The target was the secreted repeat protein with Y-X4-D motif from a Chloroflexota bacterium.

Target sequence: MGTLLVAASNGHTLYTFNSDTLGVSNCKSGCSSTWPPLSVPAGVTPSGGAGVTGPLGTITRDDGSLQVTYKGLPLYFFHGDSKPGDTNGNYTGWKLVKP

Starting antibody Fv, with heavy chain (HC) and light chain (LC) each numbered sequentially: VH: EVQLVQSGAEVKKPGESLKISCRGSGYSFTNYGIGWVRQMPGKGLEWMGIIHPRDSDIRYSPSFQGQVTISADKSINTAYLQWSSLKASDTAMYYCARGPPIEQGPPLGFSYWGQGTLVTVSS VL: DIQMTQSPSSLSASVGDRVTITCRASQSIGKFLNWYQQKPGKTPKLLIYAASSLQSGVPSRFSGSGSGTDFTLTISSLQPEDFATYYCQQEKSPNQSSFGQGTKVEIK

This is the structural model for those sequences.
């Protein structure tokens, strides 16, 4: 199983999109309804809990919201996950994120 | 219109290799996964695995892991299923099917299917 | 592995009957469940996805319900063209899908 990166706010599993590149989200408005971006409010610097050793950052999405990145890759939830521990977004084209 | 066209029926002997194909048309090939489904004579459907052609991200059923190889050549909009050494028990109909768009993900099922490739393996 | 068990294995019914086919998952799959129809000698056809969403072009007499482990496909008024085998499929991540063993529907 191994350790997975989860959002501190709700404990839900985080994913990266294989079509993304460093600092660039290719999961736009239709995609982001199914794969909601991990967001922070304007002016907030994301921080990691214990065991998060890679760099965190942000990118600005087309709608002006800030999406968190890990090791330069944008982070997403999956709408099909209903509780912490769900990994239903571990599907072709998407990856679970490890610290 | 969306179409998946599979290669023709095959008659093989045990121990021979085989690569069958599934060509997609009428849509953006790299935006969808291609799954493979086995149906042995008189039996039900068995999910074998799925590939996303854009990045060759492949997922196998545990029952088929190491038994077959799934691949794709996105330059010709084609997915493949291959065996290095066929067994008589590989006799079946093999379908390819288009999975959910990668930006949507599951559970949207297999909405389009190829016509099937009958593989007969007999000594 | 998530095992999918369909019930019954086969049934016979008359045109106009309400037909119910069930599918049980060995563990919760939420609404990650699809239904297919396969007529003899034909390719499978997607009927229902996400437990209850009707695929485009599928007659409204077909409906799906359920979540978690227990799911139902209902044909409200069986037609002669509904003679087929029906399969459920779980699509729950992380790494695989699987089909139920099928339910054969015969028209009397």
């Amino acid at each position: 199983m191994g350790t997975l990166l989860v959002a501190a706010s709700n404990g839900h599993t985080l994913y990266t999109f294989n079509s993304d590149t460093l600092g660039v989200s290719n999961c736009k408005s239709g995609c982001s309804s199914t794969w909601p971006p991990l967001s922070v409010p304007a002016g907030v610097t994301p921080s990691g809990g214990a065991g998060v050793t890679g760099p965190l950052g942000t990118i600005t999405r087309d709608d002006g919201s800030l999406q968190v990145t890990y090791k330069g890759l944008p982070l997403y939830f999956f709408h099909g996950d209903s509780k912490p521990g769900d990994t239903n977004g571990n599907y072709t084209g998407w990856k679970l994120v490890k610290p | 219109e969306v179409q998946l066209v599979q290669s023709g029926a095959e008659v093989k002997k045990p121990g021979e290799s085989l690569k069958i194909s599934c060509r997609g048309s009428g849509y953006s090939f790299t935006n969808y996964g291609i799954g493979w489904v086995r149906q042995m004579p008189g039996k039900g459907l068995e999910w074998m695995g799925i590939i996303h052609p854009r990045d060759s991200d492949i997922r196998y059923s545990p029952s088929f892991q190491g038994q077959v190889t799934i691949s794709a050549d996105k330059s010709i909009n084609t997915a493949y299923l291959q065996w290095s050494s066929l067994k008589a028990s590989d006799t079946a109909m093999y379908y390819c099917a288009r999975g959910p768009p990668i930006e949507q993900g599951p559970p949207l099922g297999f909405s389009y299917w190829g016509q099937g490739t009958l593989v007969t393996v007999s000594s | 592995d998530i095992q999918m068990t369909q019930s019954p294995s086969s049934l016979s019914a008359s045109v106009g009957d309400r037909v119910t086919i069930t599918c049980r998952a060995s563990q919760s799959i939420g609404k990650f469940l699809n239904w297919y129809q396969q007529k003899p000698g034909k390719t499978p056809k997607l009927l229902i996805y996400a437990a209850s969403s009707l695929q485009s072009g599928v007659p409204s007499r077909f409906s799906g319900s359920g979540s978690g482990t227990d799911f139902t496909l209902t044909i409200s008024s069986l037609q002669p063209e509904d003679f087929a085998t029906y399969y459920c499929q779980q699509e729950k991540s992380p790494n695989q899908s699987s089909f139920g063993q099928g339910t054969k529907v015969e028209i009397k």

No experimental data stand behind these structures or binding outcomes; all are predictions.

## Variant 1: HC D57S, HC Q104W, LC N95Y

The complex bearing HC D57S, HC Q104W and LC N95Y was predicted to be far looser than with the starting design, the first incumbent. HC Asp57 had hydrogen-bonded to target Asn18 and the Gly93 backbone, which a shorter serine might not reach. The other mutations put bulky aromatics at lightly contacting positions. No reliable pose emerged, and the incumbent stayed.

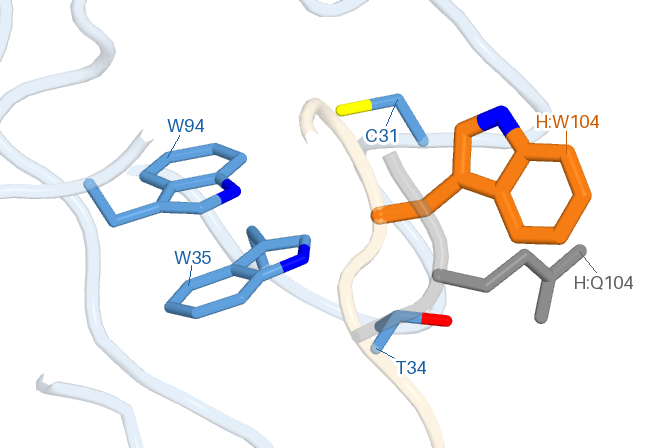
HC Q104W overlaid on the incumbent's pose near target Cys31, Thr34, Trp35 and Trp94, with the old side chain gray, the new orange and the target blue. Only one of the repeated predictions is pictured each time, with dashes for its possible hydrogen bonds; the description keeps to bonds found in a majority of the models.

## Variant 2: HC I51Q, LC F32S, LC P94N

With HC I51Q, LC F32S and LC P94N, predicted binding was diminished. LC Phe32 had packed against target Phe78, Gly80 and Asn88, and LC Pro94 against Asn90, while HC Ile51 only grazed Thr92. Polar replacements may have sacrificed that packing, but the variant's placement was uncertain. It was discarded.

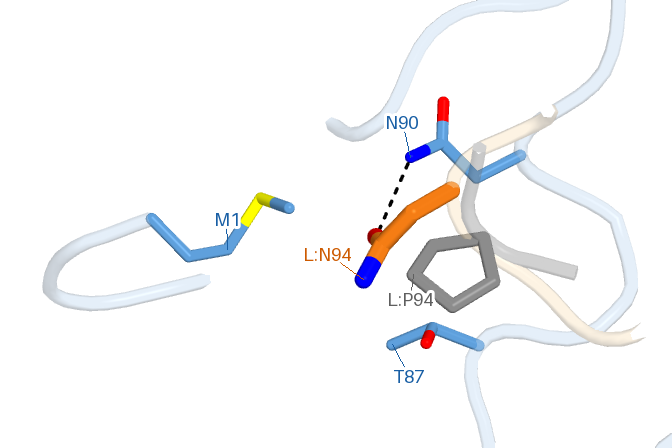
LC P94N beside target Met1, Thr87 and Asn90.

## Variant 3: HC D57G, HC P100L, LC F32L

The binder bearing HC D57G, HC P100L and LC F32L was expected to stick less well than the incumbent. It gave up the hydrogen-bonding carboxylate of HC Asp57, the HC Pro100 ring against target Tyr91, and the aromatic face of LC Phe32. Any of these losses could have mattered. The variant had no dependable pose and was dropped.

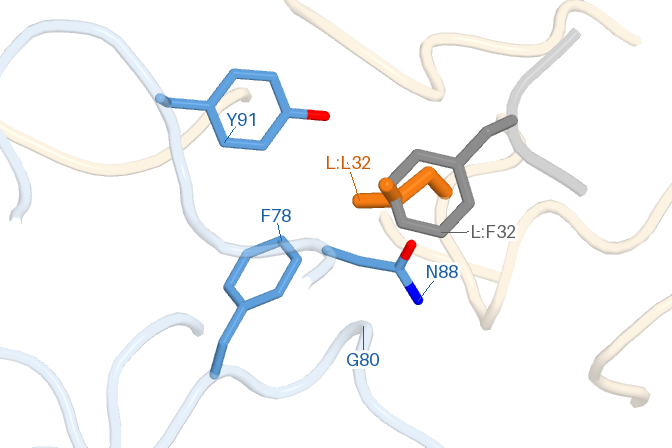
LC F32L among target Phe78, Gly80, Asn88 and Tyr91.

## Variant 4: HC H52N, HC S111A, LC G30N

Together, HC H52N, HC S111A and LC G30N greatly helped predicted binding. In CDR-H2, HC His52 had simply packed on target Thr92; the asparagine packed on both Thr92 and Gly93 and added a backbone hydrogen bond with Thr92. HC Pro100 also gained a backbone hydrogen bond with target Tyr91.

LC Asn30 brushed target Ser82, where glycine had made no steady contact, and HC position 111 stayed out of contact. A smaller residue at HC 52 may have let the target loop settle closer, although no mutation was tested alone. All three were carried forward in the new incumbent.

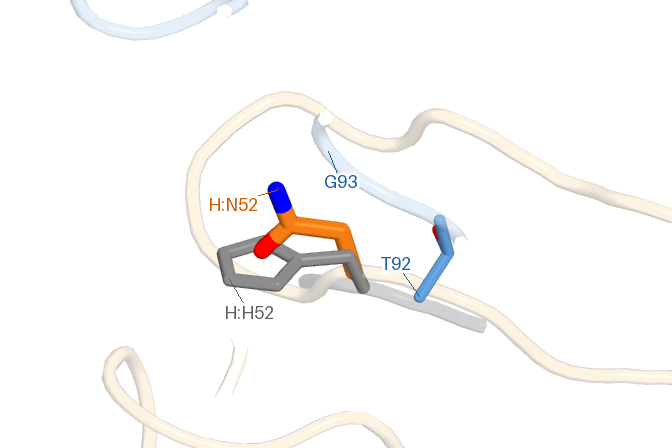
HC H52N beside target Thr92 and Gly93.

## Variant 5: HC D55Y, HC P106S, LC P94S

The complex carrying HC D55Y, HC P106S and LC P94S was likely much looser than the incumbent's. HC Asp55 had hydrogen-bonded to target Asn18, and both prolines had packed on target Tyr91, with HC Pro106 also meeting Phe78 and LC Pro94 meeting Asn90. Serine offers neither proline's nonpolar ring nor its backbone restraint, which may have contributed. No credible pose was found, and the incumbent stood.

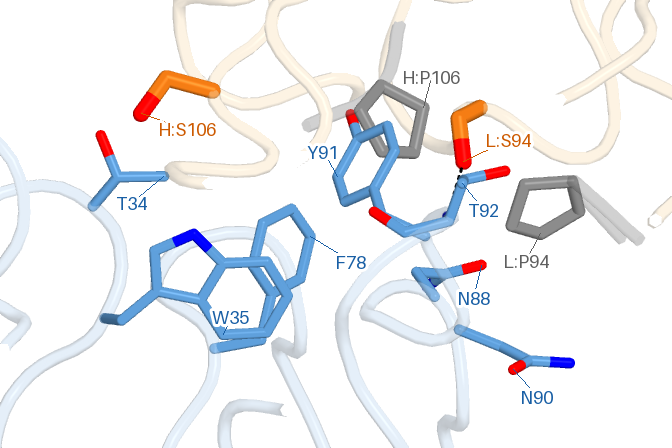
LC P94S and HC P106S around target Phe78, Asn88, Asn90 and Tyr91.

## Variant 6: HC I50N

In the presence of HC I50N, modelled binding fell sharply. HC Ile50, in CDR-H2, had packed against target Tyr91 and Thr92, whereas the asparagine variant could not be placed reliably. An amide of similar size was presumably a poor substitute for branched hydrocarbon against the tyrosine ring. Isoleucine was retained.

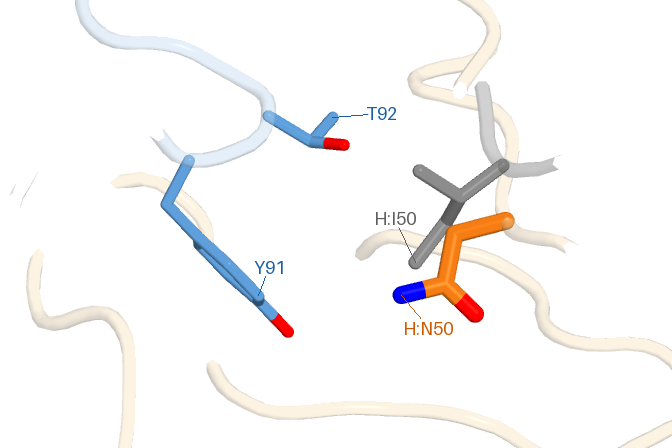
HC I50N next to target Tyr91 and Thr92.

## Variant 7: LC K92E

The binder bearing LC K92E was predicted to hold the target better than the incumbent. LC Lys92, in CDR-L3, had formed a salt bridge with target Asp86 and had packed on and hydrogen-bonded to Asn88. Glutamate kept a hydrogen bond to Asn88 and added one through the backbone, while LC Pro94 gained packing on the same residue.

Yet the salt bridge gave way to neighbouring like charges, so charge pairing did not explain the gain. A better fit around target Asn88 may have outweighed the repulsion. This variant became the incumbent.

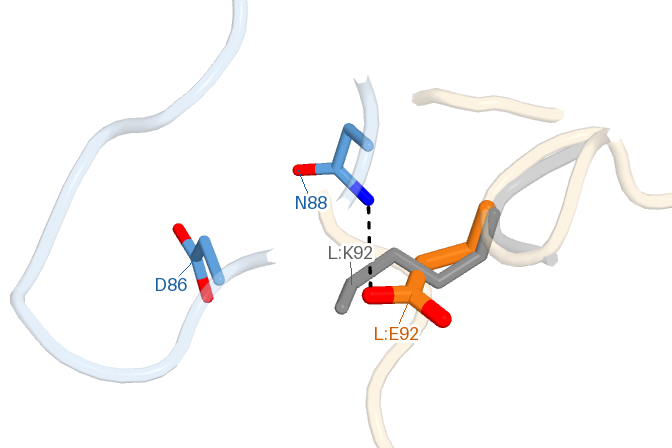
LC K92E near target Asp86 and Asn88.

## Variant 8: HC N52V, HC E103D, HC G105D

The combination of HC N52V, HC E103D and HC G105D severely hindered predicted binding. Valine replaced the asparagine fitted against target Thr92 and Gly93. Aspartate shortened HC Glu103, which had packed on target Phe17 and Cys31, and also put a charge where HC Gly105 had skimmed Trp35 and Tyr91. Lacking a trustworthy pose, these effects could not be separated. None was kept.

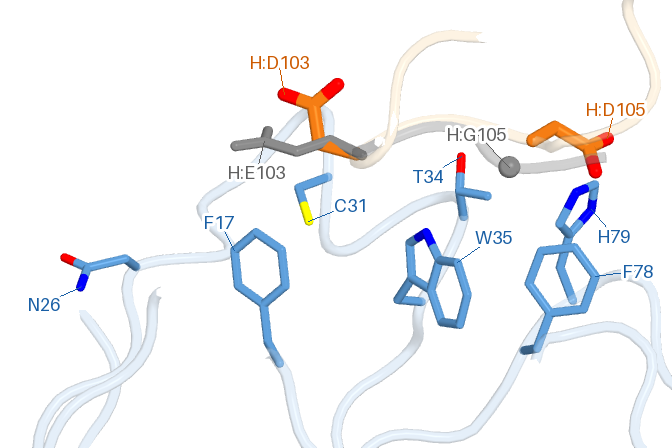
HC E103D and HC G105D overlaid on the incumbent's pose near target Phe17, Cys31, Trp35 and Phe78.

## Variant 9: HC I102R

The complex with HC I102R was computed to be far looser than with the incumbent. HC Ile102, in CDR-H3, had packed on target Tyr91 and Thr92 and made a backbone hydrogen bond with Trp94. The variant yielded no convincing pose, suggesting that a long, charged side chain suited this largely nonpolar contact poorly. Isoleucine stayed.

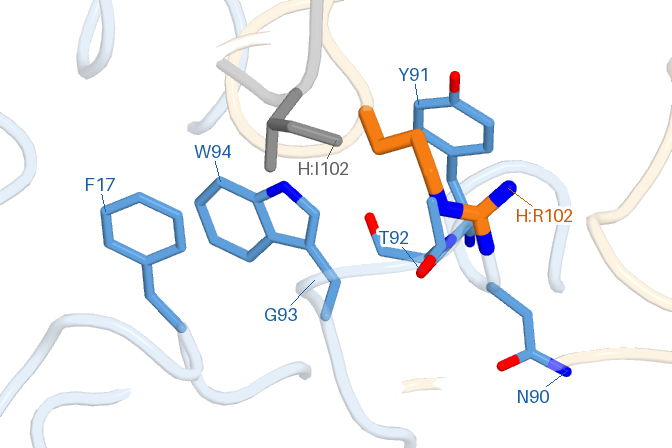
HC I102R overlaid on the incumbent's pose among target Phe17, Tyr91, Thr92 and Trp94.

## Variant 10: HC I50M, HC D57P, HC P106L

With HC I50M, HC D57P and HC P106L, binding appeared greatly diminished in the prediction. The mutations at HC 50 and 106 kept nonpolar character but reshaped the packing on target Tyr91. Proline at HC 57 removed both a carboxylate and a backbone NH where aspartate had hydrogen-bonded with target Asn18, Thr92 and Gly93. The pose was unresolved, and the incumbent remained.

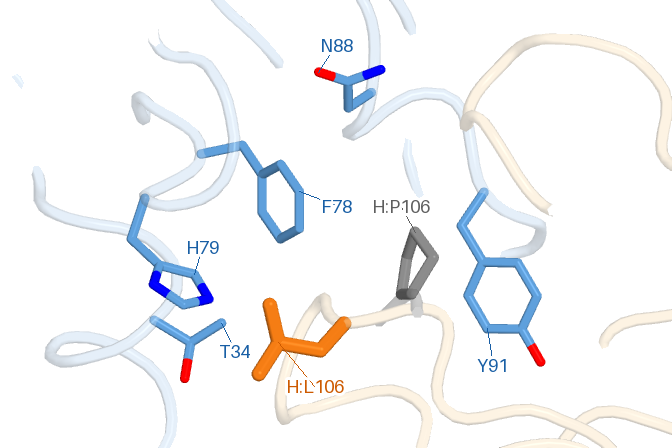
HC P106L overlaid on the incumbent's pose near target Thr34, Phe78 and Tyr91.

## Variant 11: HC P100L

The binder bearing HC P100L was expected to stick far less well than the incumbent. HC Pro100 had both packed on target Tyr91 and made a backbone hydrogen bond with it. Leucine, also present in variant 3, left no reliable pose even on its own. Proline's compactness or its hold on the CDR-H3 backbone probably mattered, and it was retained.

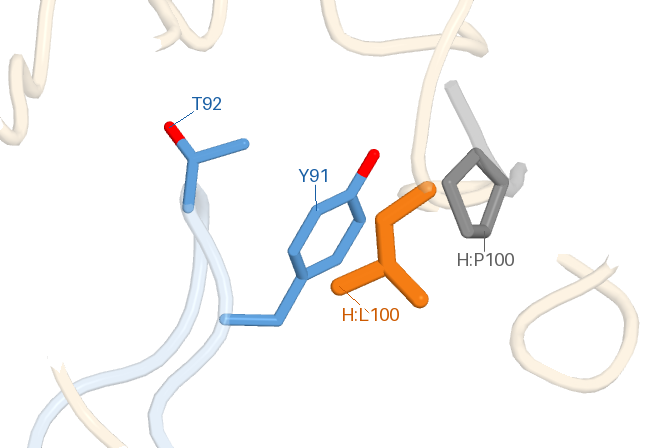
HC P100L overlaid on the incumbent's pose beside target Tyr91 and Thr92.

## Variant 12: HC G33L, HC I50S, HC G99W

For this binder, HC G33L, HC I50S and HC G99W strongly hindered modelled binding. Both glycines had lain in light contact with target Tyr91, so large side chains may have crowded it. Serine at HC 50, like asparagine earlier, withdrew nonpolar surface from target Tyr91 and Thr92. The variant had no dependable placement and was set aside.

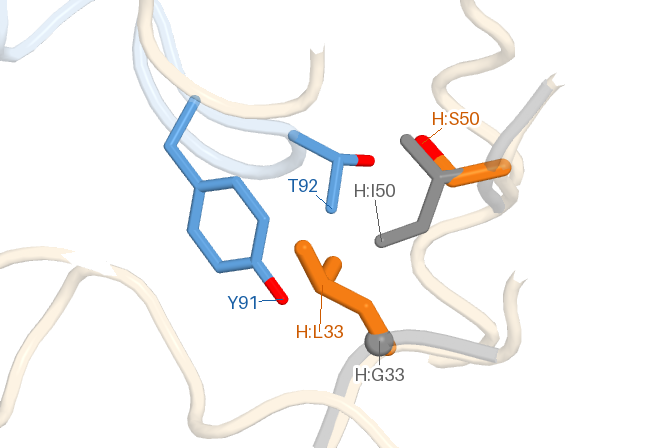
HC I50S and HC G33L overlaid on the incumbent's pose at target Tyr91 and Thr92.

## Variant 13: HC D57E, HC E103W, HC P106I

The complex bearing HC D57E, HC E103W and HC P106I was likely far looser than the incumbent's. Glutamate preserved the charge at HC 57 but lengthened its reach toward target Asn18 and Gly93. Tryptophan added bulk beside target Phe17 and Cys31, and isoleucine replaced the proline against Phe78 and Tyr91. Poor fit was plausible at each site, though no firm pose showed where. The incumbent was kept.

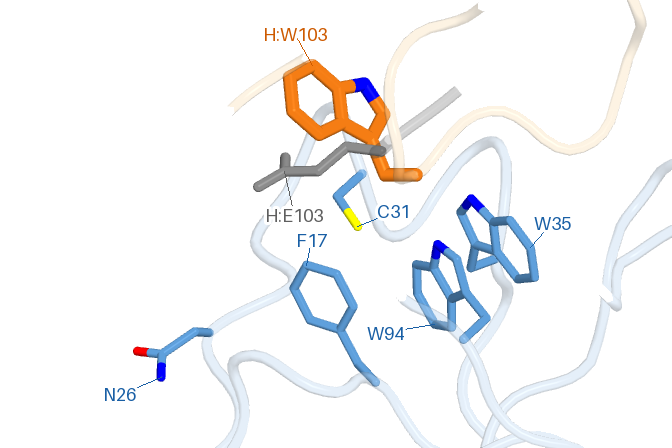
HC E103W overlaid on the incumbent's pose among target Phe17, Asn26, Cys31 and Trp35.

## Variant 14: HC P100W

In the presence of HC P100W, predicted binding dropped steeply. An indole might in principle have stacked on target Tyr91, but no credible pose replaced the proline's packing and backbone hydrogen bond. Together with the leucine result, this suggested that larger hydrophobes could not stand in for the small, rigid ring. Proline stayed.

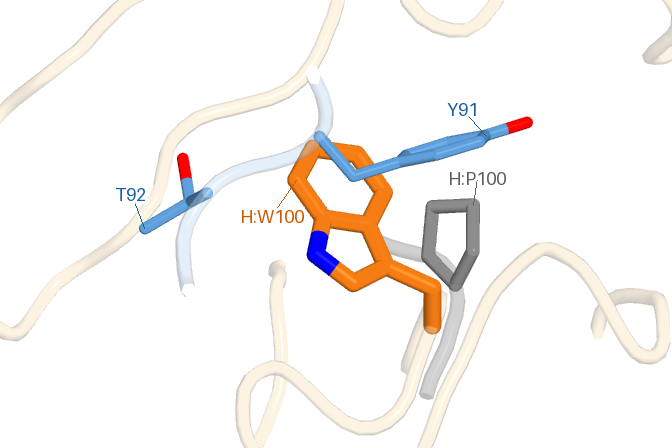
HC P100W next to target Tyr91 and Thr92.

## Variant 15: HC R59V

The binder bearing HC R59V was predicted to grip the target much more weakly than the incumbent. HC Arg59 had hydrogen-bonded to target Asn90 and to the backbone of Asn90, Tyr91 and Trp94, while packing on Thr92. Valine, short and without side-chain donors, made no steady contact.

The losses spread along CDR-H2: HC Asn52 no longer packed on target Gly93, and HC Asp57 lost its hydrogen bonds with Asn18 and Thr92. Arginine thus seemed to anchor its neighbours too, and it was retained.

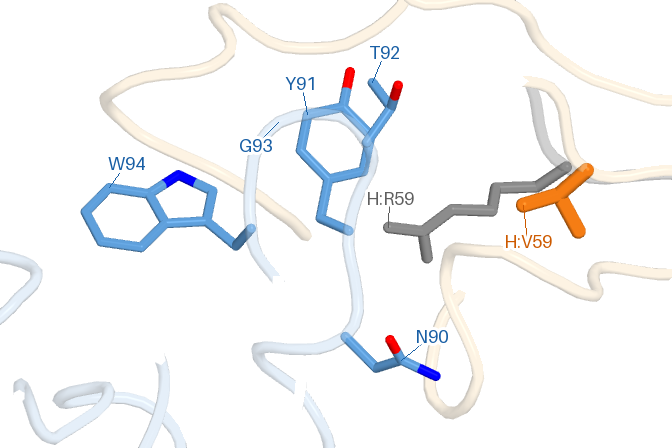
HC R59V facing target Asn90, Tyr91, Thr92, Gly93 and Trp94.

## Variant 16: HC D57R, LC F32M, LC E92L

The mutations HC D57R, LC F32M and LC E92L were computed to hinder binding severely. Arginine reversed the charge at HC 57, and methionine removed the aromatic ring lying against target Phe78. Leucine relieved the like-charge pairing with target Asp86 but could offer no side-chain hydrogen bond to Asn88. With the pose uncertain, the cause stayed open, and the variant was dropped.

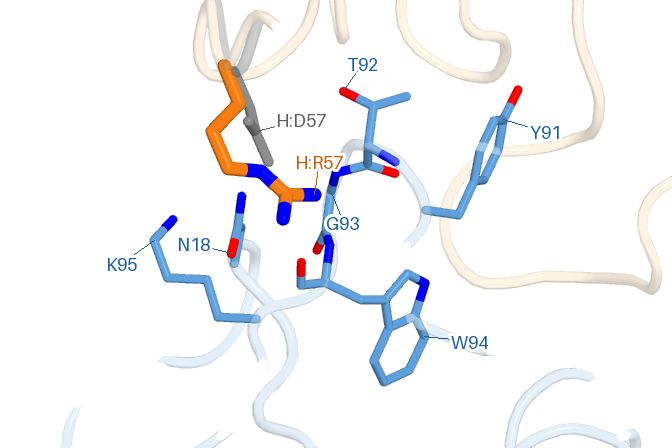
HC D57R overlaid on the incumbent's pose near target Asn18, Thr92, Gly93 and Lys95.

## Variant 17: HC G99R, HC P106L, LC F32N

The complex with HC G99R, HC P106L and LC F32N was predicted to be much looser than with the incumbent. Arginine introduced bulk and charge where HC Gly99 had grazed target Tyr91. The other mutations replaced the two rings that had packed on target Phe78, perhaps undoing that patch. No reliable pose emerged, and the incumbent stood.

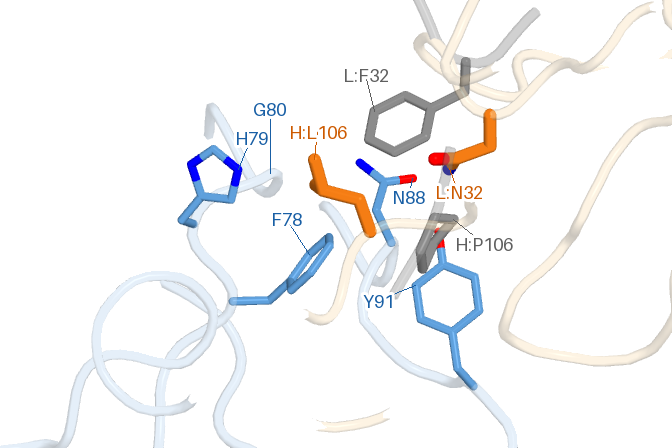
HC P106L and LC F32N around target Phe78, Gly80, Asn88 and Tyr91.

## The final design and the target's preferences

The best design was variant 7, combining HC H52N, HC S111A, LC G30N and LC K92E. It was predicted to bind far better than the start, with a confidently modelled interface in which LC Asn30 hydrogen-bonded to target Ser82.

Final sequence: VH: EVQLVQSGAEVKKPGESLKISCRGSGYSFTNYGIGWVRQMPGKGLEWMGIINPRDSDIRYSPSFQGQVTISADKSINTAYLQWSSLKASDTAMYYCARGPPIEQGPPLGFAYWGQGTLVTVSS VL: DIQMTQSPSSLSASVGDRVTITCRASQSINKFLNWYQQKPGKTPKLLIYAASSLQSGVPSRFSGSGSGTDFTLTISSLQPEDFATYYCQQEESPNQSSFGQGTKVEIK

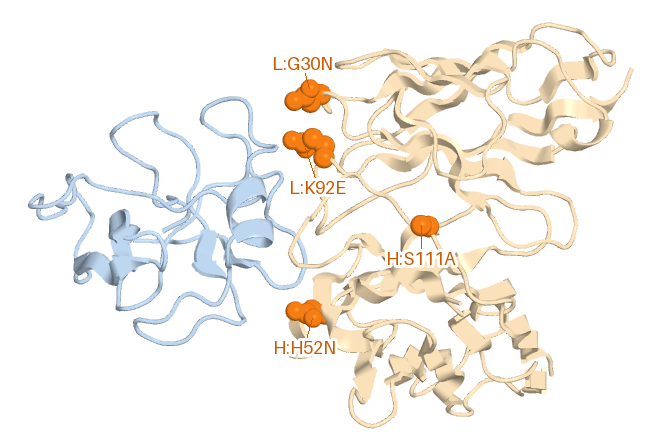
The whole final complex, with the target pale blue, the binder pale orange and side chains differing from the start as orange spheres.

The predictions favored a close fit around the target stretch from Asn88 to Trp94. Single mutations gave the clearest evidence: target Tyr91 and Thr92 preferred nonpolar isoleucines at HC 50 and 102 and a compact proline at HC 100, while the adjoining backbone called for the long hydrogen-bond donor HC Arg59. At LC 92, glutamate engaging target Asn88 was preferred over lysine, despite the lost salt bridge.

Combined mutations gave softer support to asparagine at HC 52, aspartates at HC 55 and 57 facing target Asn18, HC Glu103 against target Phe17 and Cys31, and the rings of HC Pro106, LC Phe32 and LC Pro94. The predictions argued against polar or charged replacements in the packing around target Tyr91, extra bulk at HC 100 and possibly at the nearby HC glycines 33 and 99, and any trade that gave up the hydrogen-bond network of CDR-H2.